# Fitting a minibinder to a CBS domain-containing protein

The surface covered by this minibinder lay around the N-terminus of its target, a CBS domain-containing protein. There a short helix displayed an alanine and a pair of phenylalanines, while nearby loops and a strand contributed aliphatic and polar side chains.

Target sequence: MNIAFFLLPKQEVTCVTSDSTLRQTLERMEYHRFTAVPILNKEGKYIGTVTEGDLLWYMKNAEGKISFENASKFLLKDVPLRLDIKPVSIDANMEDLINLAKVQNFVPVVDDMERFIGIVRRSQIIEYCEGIVSKESMKAK

Starting binder, 67 residues: MTREEARRIIERAYRRYRGRAYYKTVRGLYLEAIDQAEHTKDPDAVLRRFLTNLAVLQGVSVEELLQ

Modelled complex:
């Protein structure tokens, strides 16, 4: 089944831009309680996903040169992303996302111009799978 | 709202947009929304999910879909 019904649309997703500072990124993630957020460029194209772990290790590896106090001086584009979280097309099927759900909390979704249109959460993929199991149980009656 | 009211709104919006951008994906969205609406305890949530995702696919507002 295609993913369009299970999409959490971009209007409901917290994102950051490549021009965001480290401080802006941290504050956005804290305010919305997200451990990972998509990164978009000025055209709305998906560039990647930054995690709290990426930010934590970037600051730790700076050996005290980066703190919450001076985080506004540092840009998100300079933070190494440790995971390559690849998007899927809006044409994807839910079944294609099952293996991604094993290792990712969400799957970014793009259109044919690679513009970000939303995400599919792991919980939505699990709910889809649970629905299949329930339908199979009803058939066994 | 009732399941029937939600279904009617979903069908009306689909008929107006079915031949446009991402038409295969829009058909899949519609079919899943109708299936969910038949069994749901929360028809409002199903309708809202359908309309918001159709609006994203078509690049329009939900208000425009409901005209």
């Amino acid at each position: 089944m295609n993913i369009a019904f299970f999409l959490l649309p971009k209007q409901e997703v917290t994102c950051v831009t490549s021009d965001s500072t480290l401080r802006q990124t941290l504050e956005r993630m804290e305010y919305h309680r997200f451990t990972a957020v998509p990164i978009l460029n000025k055209e709305g194209k998906y560039i990647g996903t930054v995690t709290e772990g990426d930010l934590l290790w970037y600051m730790k590896n700076a050996e005290g040169k980066i703190s919450f106090e001076n985080a506004s001086k540092f840009l998100l584009k300079d933070v190494p992303l440790r995971l390559d979280i690849k998007p899927v097309s809006i044409d994807a099927n839910m079944e294609d996302l099952i293996n991604l759900a094993k290792v990712q909390n969400f799957v970014p979704v793009v259109d044919d111009m690679e513009r970000f249109i939303g995400i599919v959460r792991r919980s939505q993929i699990i709910e889809y799978c649970e629905g299949i199991v329930s339908k199979e149980s009803m058939k066994a009656k | 709202m009732t399941r029937e009211e939600a279904r009617r709104i979903i069908e009306r919006a689909y008929r107006r947009y079915r031949g446009r951008a991402y038409y295969k994906t829009v058909r899949g969205l519609y079919l899943e929304a109708i299936d969910q609406a038949e069994h749901t305890k929360d028809p409002d949530a199903v309708l809202r999910r359908f309309l918001t995702n159709l609006a994203v696919l078509q690049g329009v507002s939900v208000e425009e879909l409901l005209q």

In the starting model, the binder's second and third helices met the target around Ala4 and Phe5, and the loop before the second helix reached target Ile90. Each step tested one mutation on the running best, the highest-ranked design up to that point. All structures and effects on binding described here were computed by structure prediction, and none was measured in a laboratory.

## Step 1: E32T

With E32T, predicted binding moved downward. Glu32, in the binder's second helix, had rested against target Phe5 and Phe6, whereas the threonine variant could not be placed reliably on the target. Although glutamate is charged, its methylene groups can lie along an aromatic ring, and the shorter, branched threonine may have lacked that reach.

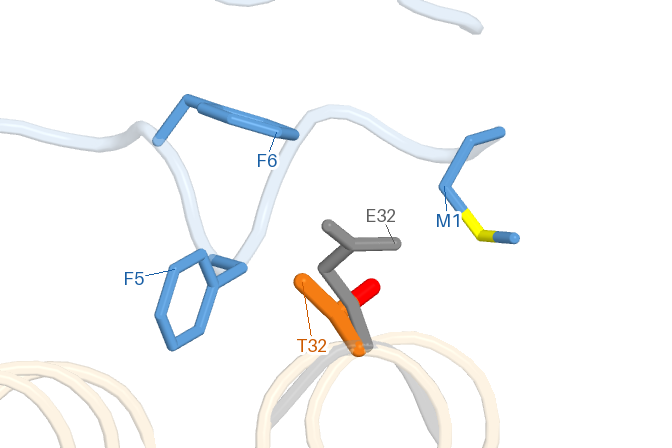
E32T laid onto the earlier design's pose, with the old side chain gray, the new one orange, and target Met1, Phe5 and Phe6 blue. Only one of the repeated predictions is pictured each time, with dashes for its possible hydrogen bonds; only those that persist from model to model count as bonds in the text.

## Step 2: E32R

The E32R variant was predicted to bind worse and was dropped. No dependable arrangement replaced the contact of binder Glu32 with target Phe5 and Phe6. Arginine has ample reach but the opposite charge, which suggested that length alone did not satisfy this position.

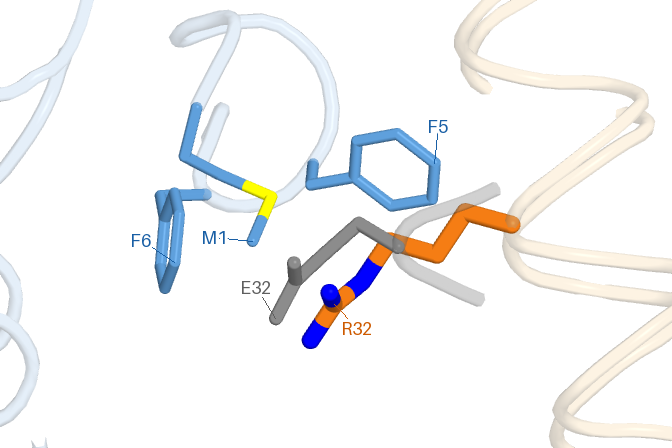
E32R beside target Met1, Phe5 and Phe6.

## Step 3: L29H

Taken on its own, L29H appeared to disfavor binding in the model. Leu29, in the binder's second helix, had covered target Ala4 and Phe5, but with histidine the binding mode became uncertain. A polar imidazole ring was probably a poor match for this nonpolar patch.

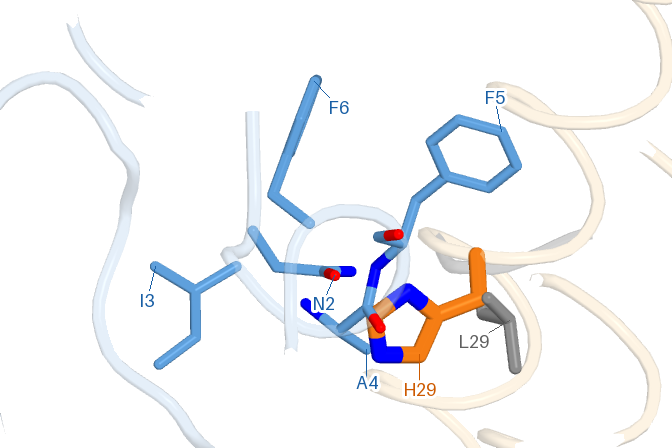
L29H laid onto the earlier design's pose, near target Asn2, Ile3, Ala4, Phe5 and Phe6.

## Step 4: L29G

L29G amounted to a downgrade in predicted binding. It removed the binder side chain that had met target Ala4 and Phe5, and no convincing complex emerged. Glycine also tends to destabilize helices, so both lost packing and a looser backbone may have contributed.

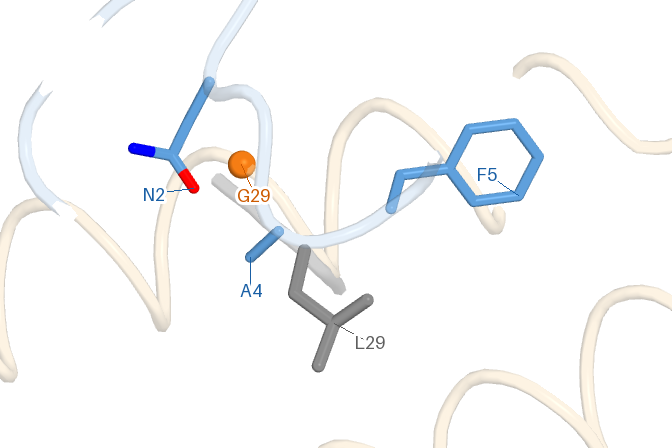
L29G beside target Asn2, Ala4 and Phe5.

## Step 5: K24E

The modelled grip of the K24E variant neither tightened nor loosened appreciably, and the mutation was not retained. Lys24, early in the binder's second helix, had only grazed target Asn2, and glutamate did the same. Tolerance of a charge reversal was consistent with a position on the rim of the interface.

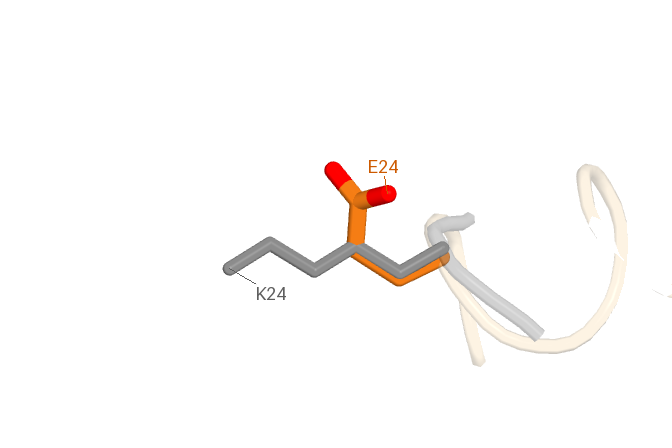
K24E, with no target residue close enough to be drawn.

## Step 6: R49Q

For R49Q, the direction of predicted binding was downward. Arg49, in the binder's third helix, had lain against target Phe5, while the glutamine variant had no well-defined placement. Arginine offers an aromatic ring both a long aliphatic stem and a flat cationic tip, which the shorter, neutral glutamine probably could not replace.

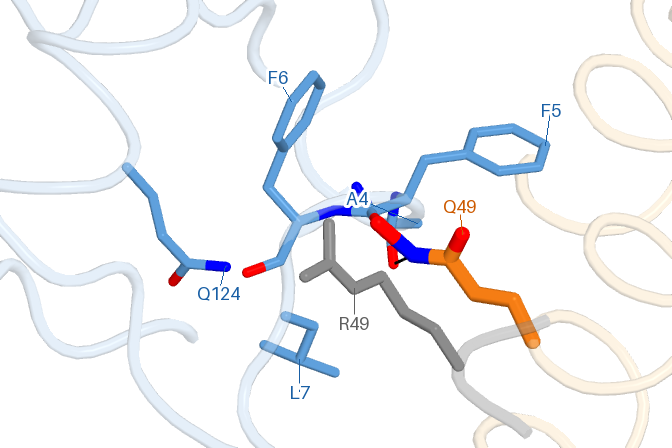
R49Q beside target Ala4, Phe5, Phe6, Leu7 and Gln124.

## Step 7: R49L

The R49L variant was set aside, with weaker computed binding. The contact between binder Arg49 and target Phe5 gave way to an uncertain complex. Since neither glutamine nor the hydrophobic leucine substituted for arginine, its length, its charge or both seemed to matter.

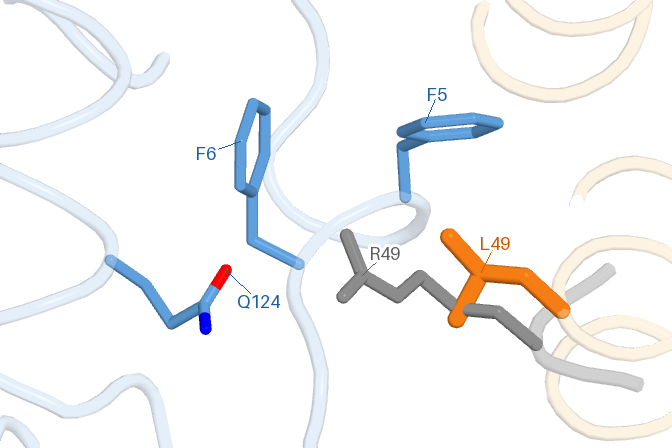
R49L beside target Phe5, Phe6 and Gln124.

## Step 8: E32F

Considered alone, E32F appeared to work against predicted binding. An aromatic ring might seem a natural partner for target Phe5 and Phe6, which binder Glu32 had touched, yet the model found no trustworthy fit. Threonine, arginine and phenylalanine had all fared worse, suggesting a preference for glutamate's shape or charge that the contacts did not fully explain.

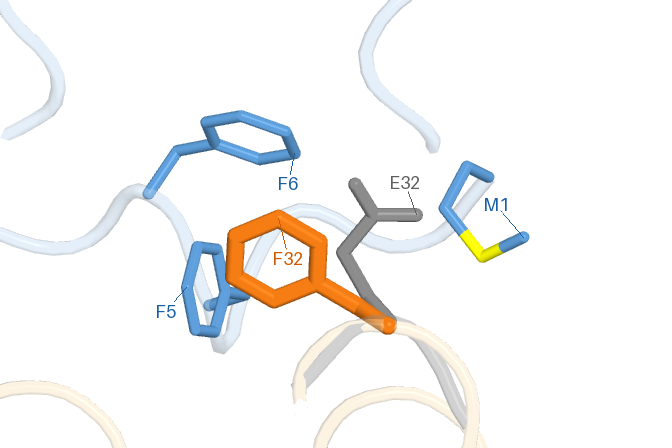
E32F laid onto the earlier design's pose, near target Met1, Phe5 and Phe6.

## Step 9: G28N

G28N could be read as a downgrade to modelled binding. Gly28, in the binder's second helix, had made only glancing contact with target Asn2, and the asparagine variant could not be positioned with confidence. So faint a contact explained little, although an added side chain may have crowded the approaching target. The starting design remained the running best.

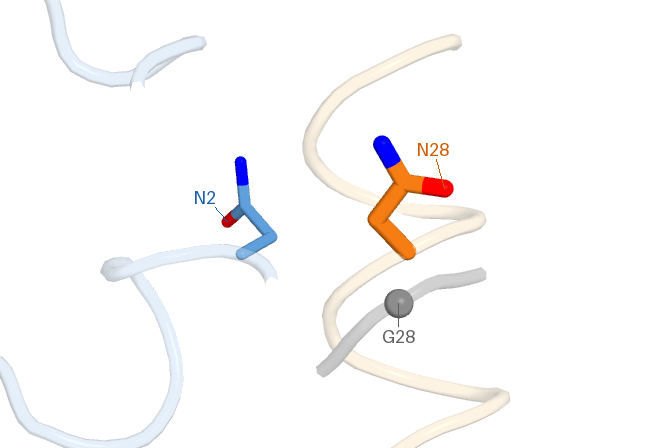
G28N beside target Asn2.

## Step 10: Q36R

The predicted grip of the Q36R variant tightened, and it became the running best. Gln36, in the binder's second helix, had leaned on target Phe5. Arginine preserved that contact and added a salt bridge to target Glu127, and binder Arg49 also formed a salt bridge with that glutamate. The gain plausibly came from adding charge complementarity while keeping the aromatic ring covered.

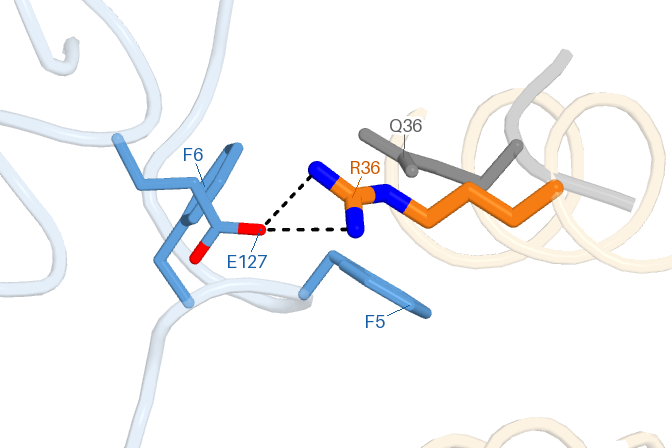
Q36R beside target Phe5, Phe6 and Glu127.

## Step 11: Y22T

Y22T, added to the Q36R design, sent predicted binding sharply downward. Tyr22, in the binder's loop, had nestled against target Ile90 and Asp112 and hydrogen-bonded to the backbone of the latter. The threonine variant lacked a reliable binding mode. Threonine retains a hydroxyl, but it probably could neither reach as far nor replace the broad packing face of the ring.

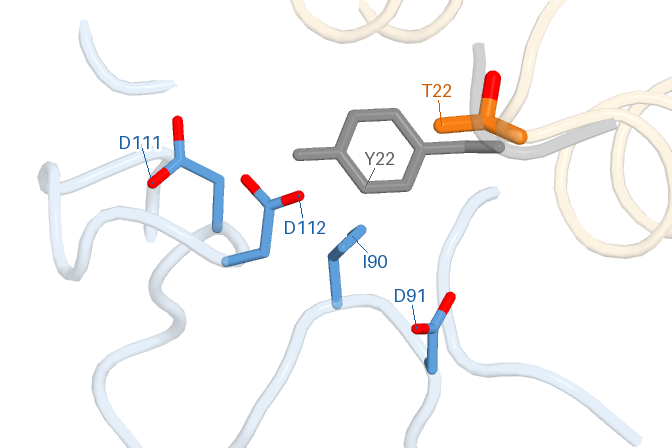
Y22T laid onto the earlier design's pose, near target Ile90, Asp91, Asp111 and Asp112.

## Step 12: R36M

The R36M variant was predicted to bind far worse and was discarded. Binder Arg36 had combined contact with target Phe5 and a salt bridge to target Glu127, whereas methionine left the complex poorly defined. Methionine is long and flexible but uncharged, so a nonpolar chain alone seemed insufficient here.

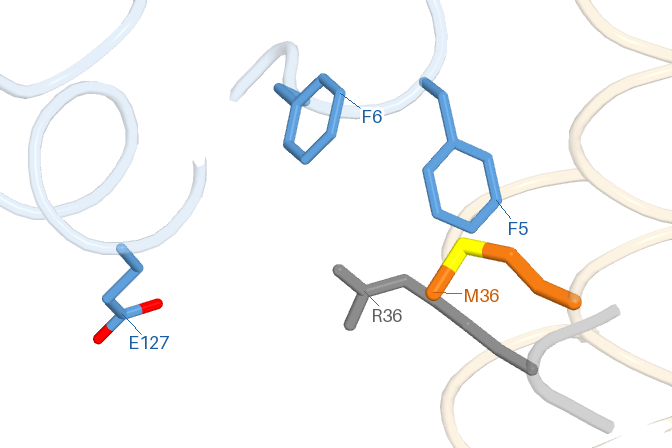
R36M beside target Phe5, Phe6 and Glu127.

## Step 13: T25A

Taken on its own, T25A appeared to favor binding strongly in the model, and it joined Q36R in the running best. Thr25, in the binder's second helix, had touched target Ile90, hydrogen-bonded to target Asp91 and made a backbone hydrogen bond to target Asn2. Alanine kept only the Ile90 contact.

The surrounding interface also shifted. Binder Tyr22 gained packing and a hydrogen bond with target Asp111, and binder Lys24 settled against target Asp91. Meanwhile, binder Asn53 lost its packing against target Leu7, and binder Val56 left target Ile117.

Alanine is small and favors helices, so it may have steadied the start of the helix or allowed closer seating against the target's loops. The lost hydrogen bonds need not have been valuable, since polar groups must give up bonds to water to form them.

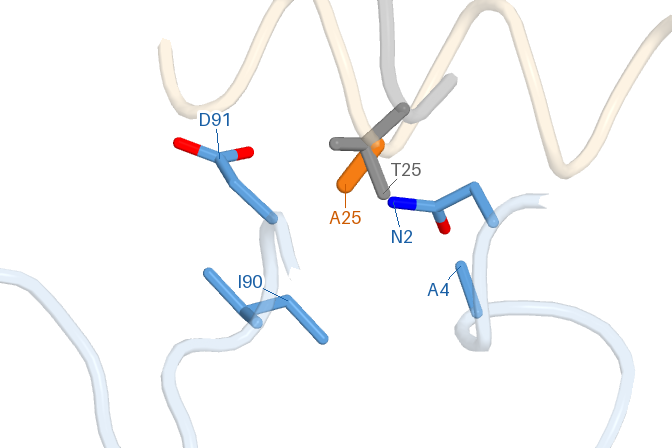
T25A beside target Asn2, Ala4, Ile90 and Asp91.

## Step 14: L57K

L57K represented a large downgrade to predicted binding. Leu57, in the binder's third helix, had made a hydrophobic contact with target Ile90, and the lysine variant had no credible placement. Burying an ammonium group against isoleucine would probably cost hydration without supplying a compensating partner.

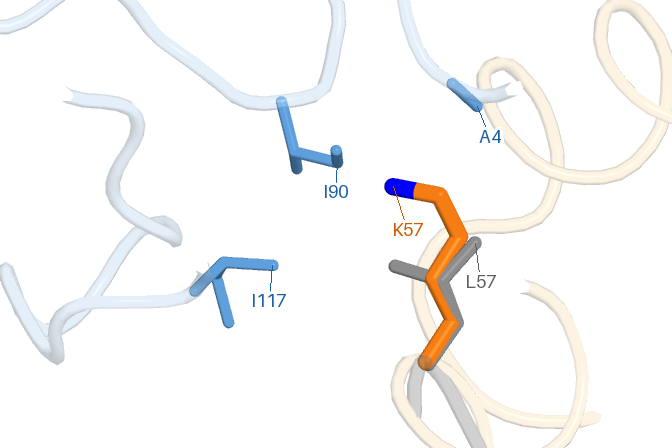
L57K laid onto the earlier design's pose, near target Ala4, Ile90 and Ile117.

## Step 15: L57R

The computed grip of the L57R variant loosened greatly. Again, the fit of binder Leu57 against target Ile90 gave way to an unresolved binding mode. The agreement between lysine and arginine suggested that this site suited a compact hydrophobic group much better than a long cation.

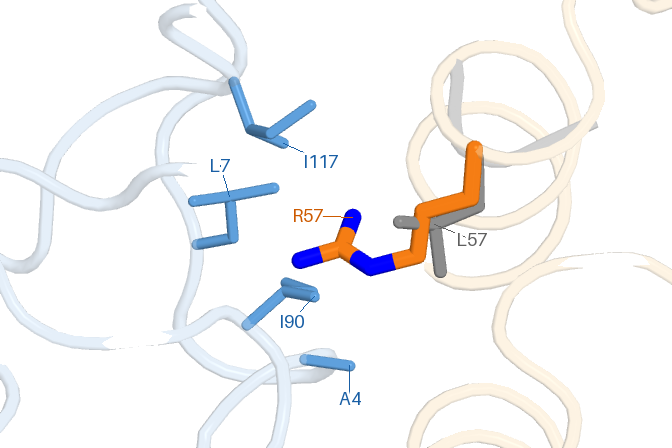
L57R laid onto the earlier design's pose, near target Ala4, Leu7, Ile90 and Ile117.

## Step 16: L29Y

With L29Y, predicted binding moved steeply downward. Binder Leu29 had fitted against target Ala4 and Phe5, but the model could not seat the tyrosine variant reliably. Together with histidine and glycine, this result pointed to a space that needed filling by a nonpolar side chain and accommodated rigid, polar rings poorly.

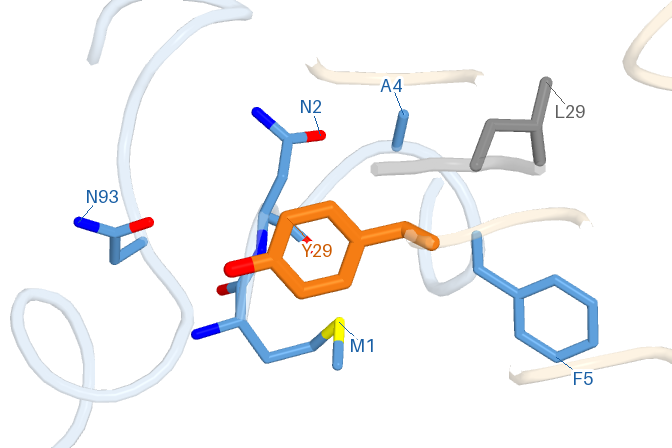
L29Y laid onto the earlier design's pose, near target Met1, Asn2, Ala4, Phe5 and Asn93.

## Step 17: R36L

The R36L variant was predicted to bind worse and was not kept. Both arginine and leucine at binder position 36 rested on target Phe5. The earlier salt bridge from Arg36 to target Glu127 was no longer evident in the running best, so the contacts did not explain the decline. Loss of a longer-range electrostatic attraction was one possibility.

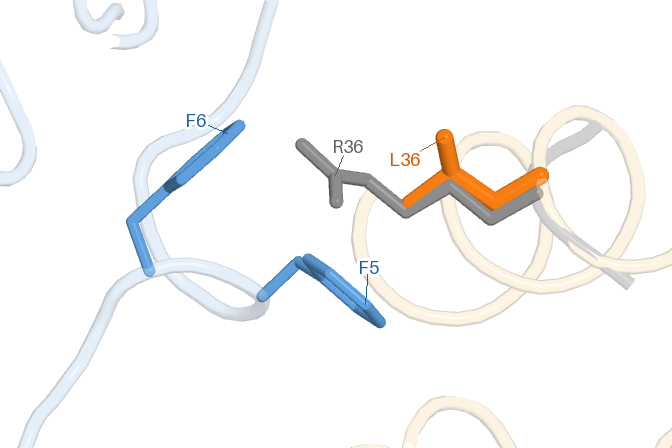
R36L beside target Phe5 and Phe6.

## Step 18: K24T

By itself, K24T appeared neutral for predicted binding, and the running best kept its lysine. Binder Lys24 now lay against target Asp91, and threonine maintained that contact. As with K24E, the positive charge seemed to contribute little, even beside an acidic neighbor.

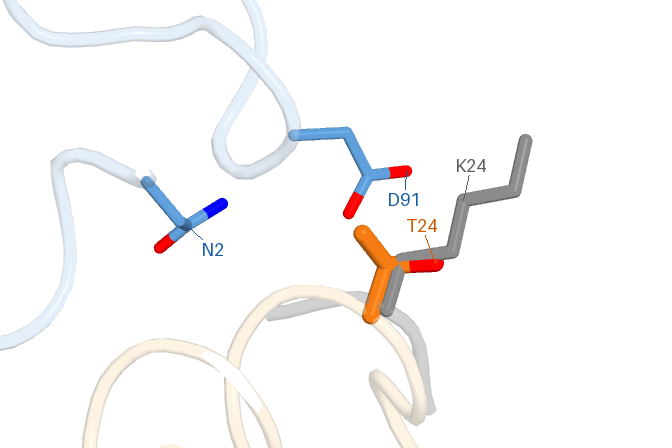
K24T beside target Asn2 and Asp91.

## Step 19: R36E

R36E amounted to a severe downgrade in modelled binding. Glutamate at binder position 36 still touched target Phe5, as arginine had, so that contact did not account for the difference. Repulsion from target Glu127 was a plausible cause, consistent with arginine outranking the neutral glutamine, methionine and leucine as well.

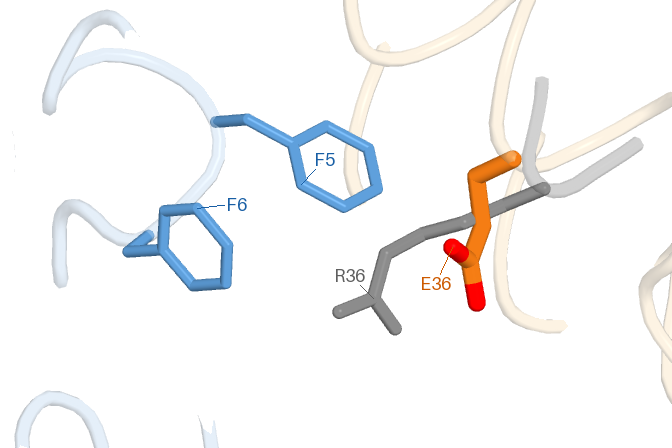
R36E beside target Phe5 and Phe6.

## The resulting design

The overall best design carried T25A and Q36R. It was predicted to bind far better than the start, and its interface was modelled with confidence.

Final sequence: MTREEARRIIERAYRRYRGRAYYKAVRGLYLEAIDRAEHTKDPDAVLRRFLTNLAVLQGVSVEELLQ

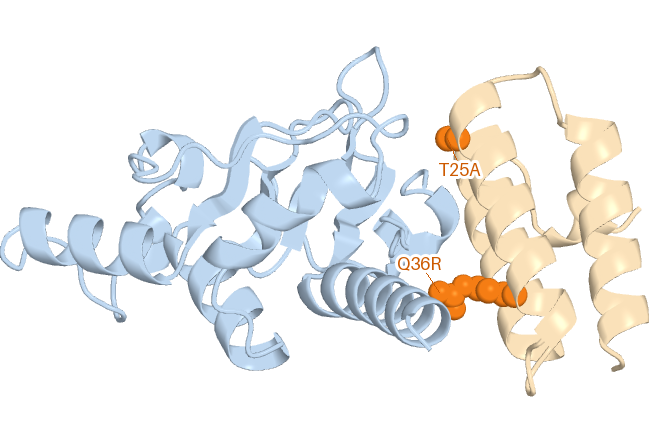
The whole final complex, with the target pale blue, the binder pale orange, and the side chains changed by T25A and Q36R as orange spheres.

## What this target wanted from a binder

The predictions favored a binder that surrounded target Phe5 with Leu29, Glu32, Ala33, Arg36 and Arg49. They preferred a medium-sized aliphatic side chain at binder position 29, glutamate at 32, and long, positively charged side chains at 36 and 49. Alongside these, binder Asn53 hydrogen-bonded to the backbone of target Ala4 and Leu7, and binder Val56 met target Pro9, although positions 33, 53 and 56 were never varied.

Around target Ile90, the predictions favored a small alanine at binder position 25, a hydrophobic leucine at 57 and a tyrosine at 22, which also hydrogen-bonded to target Asp111 and Arg115. Binder position 24 tolerated both substitutions tried, while glycine was preferred to asparagine at 28.

The binder changes most strongly disfavored for predicted binding were threonine at 22, tyrosine at 29, methionine or glutamate at 36, and a positive charge at 57.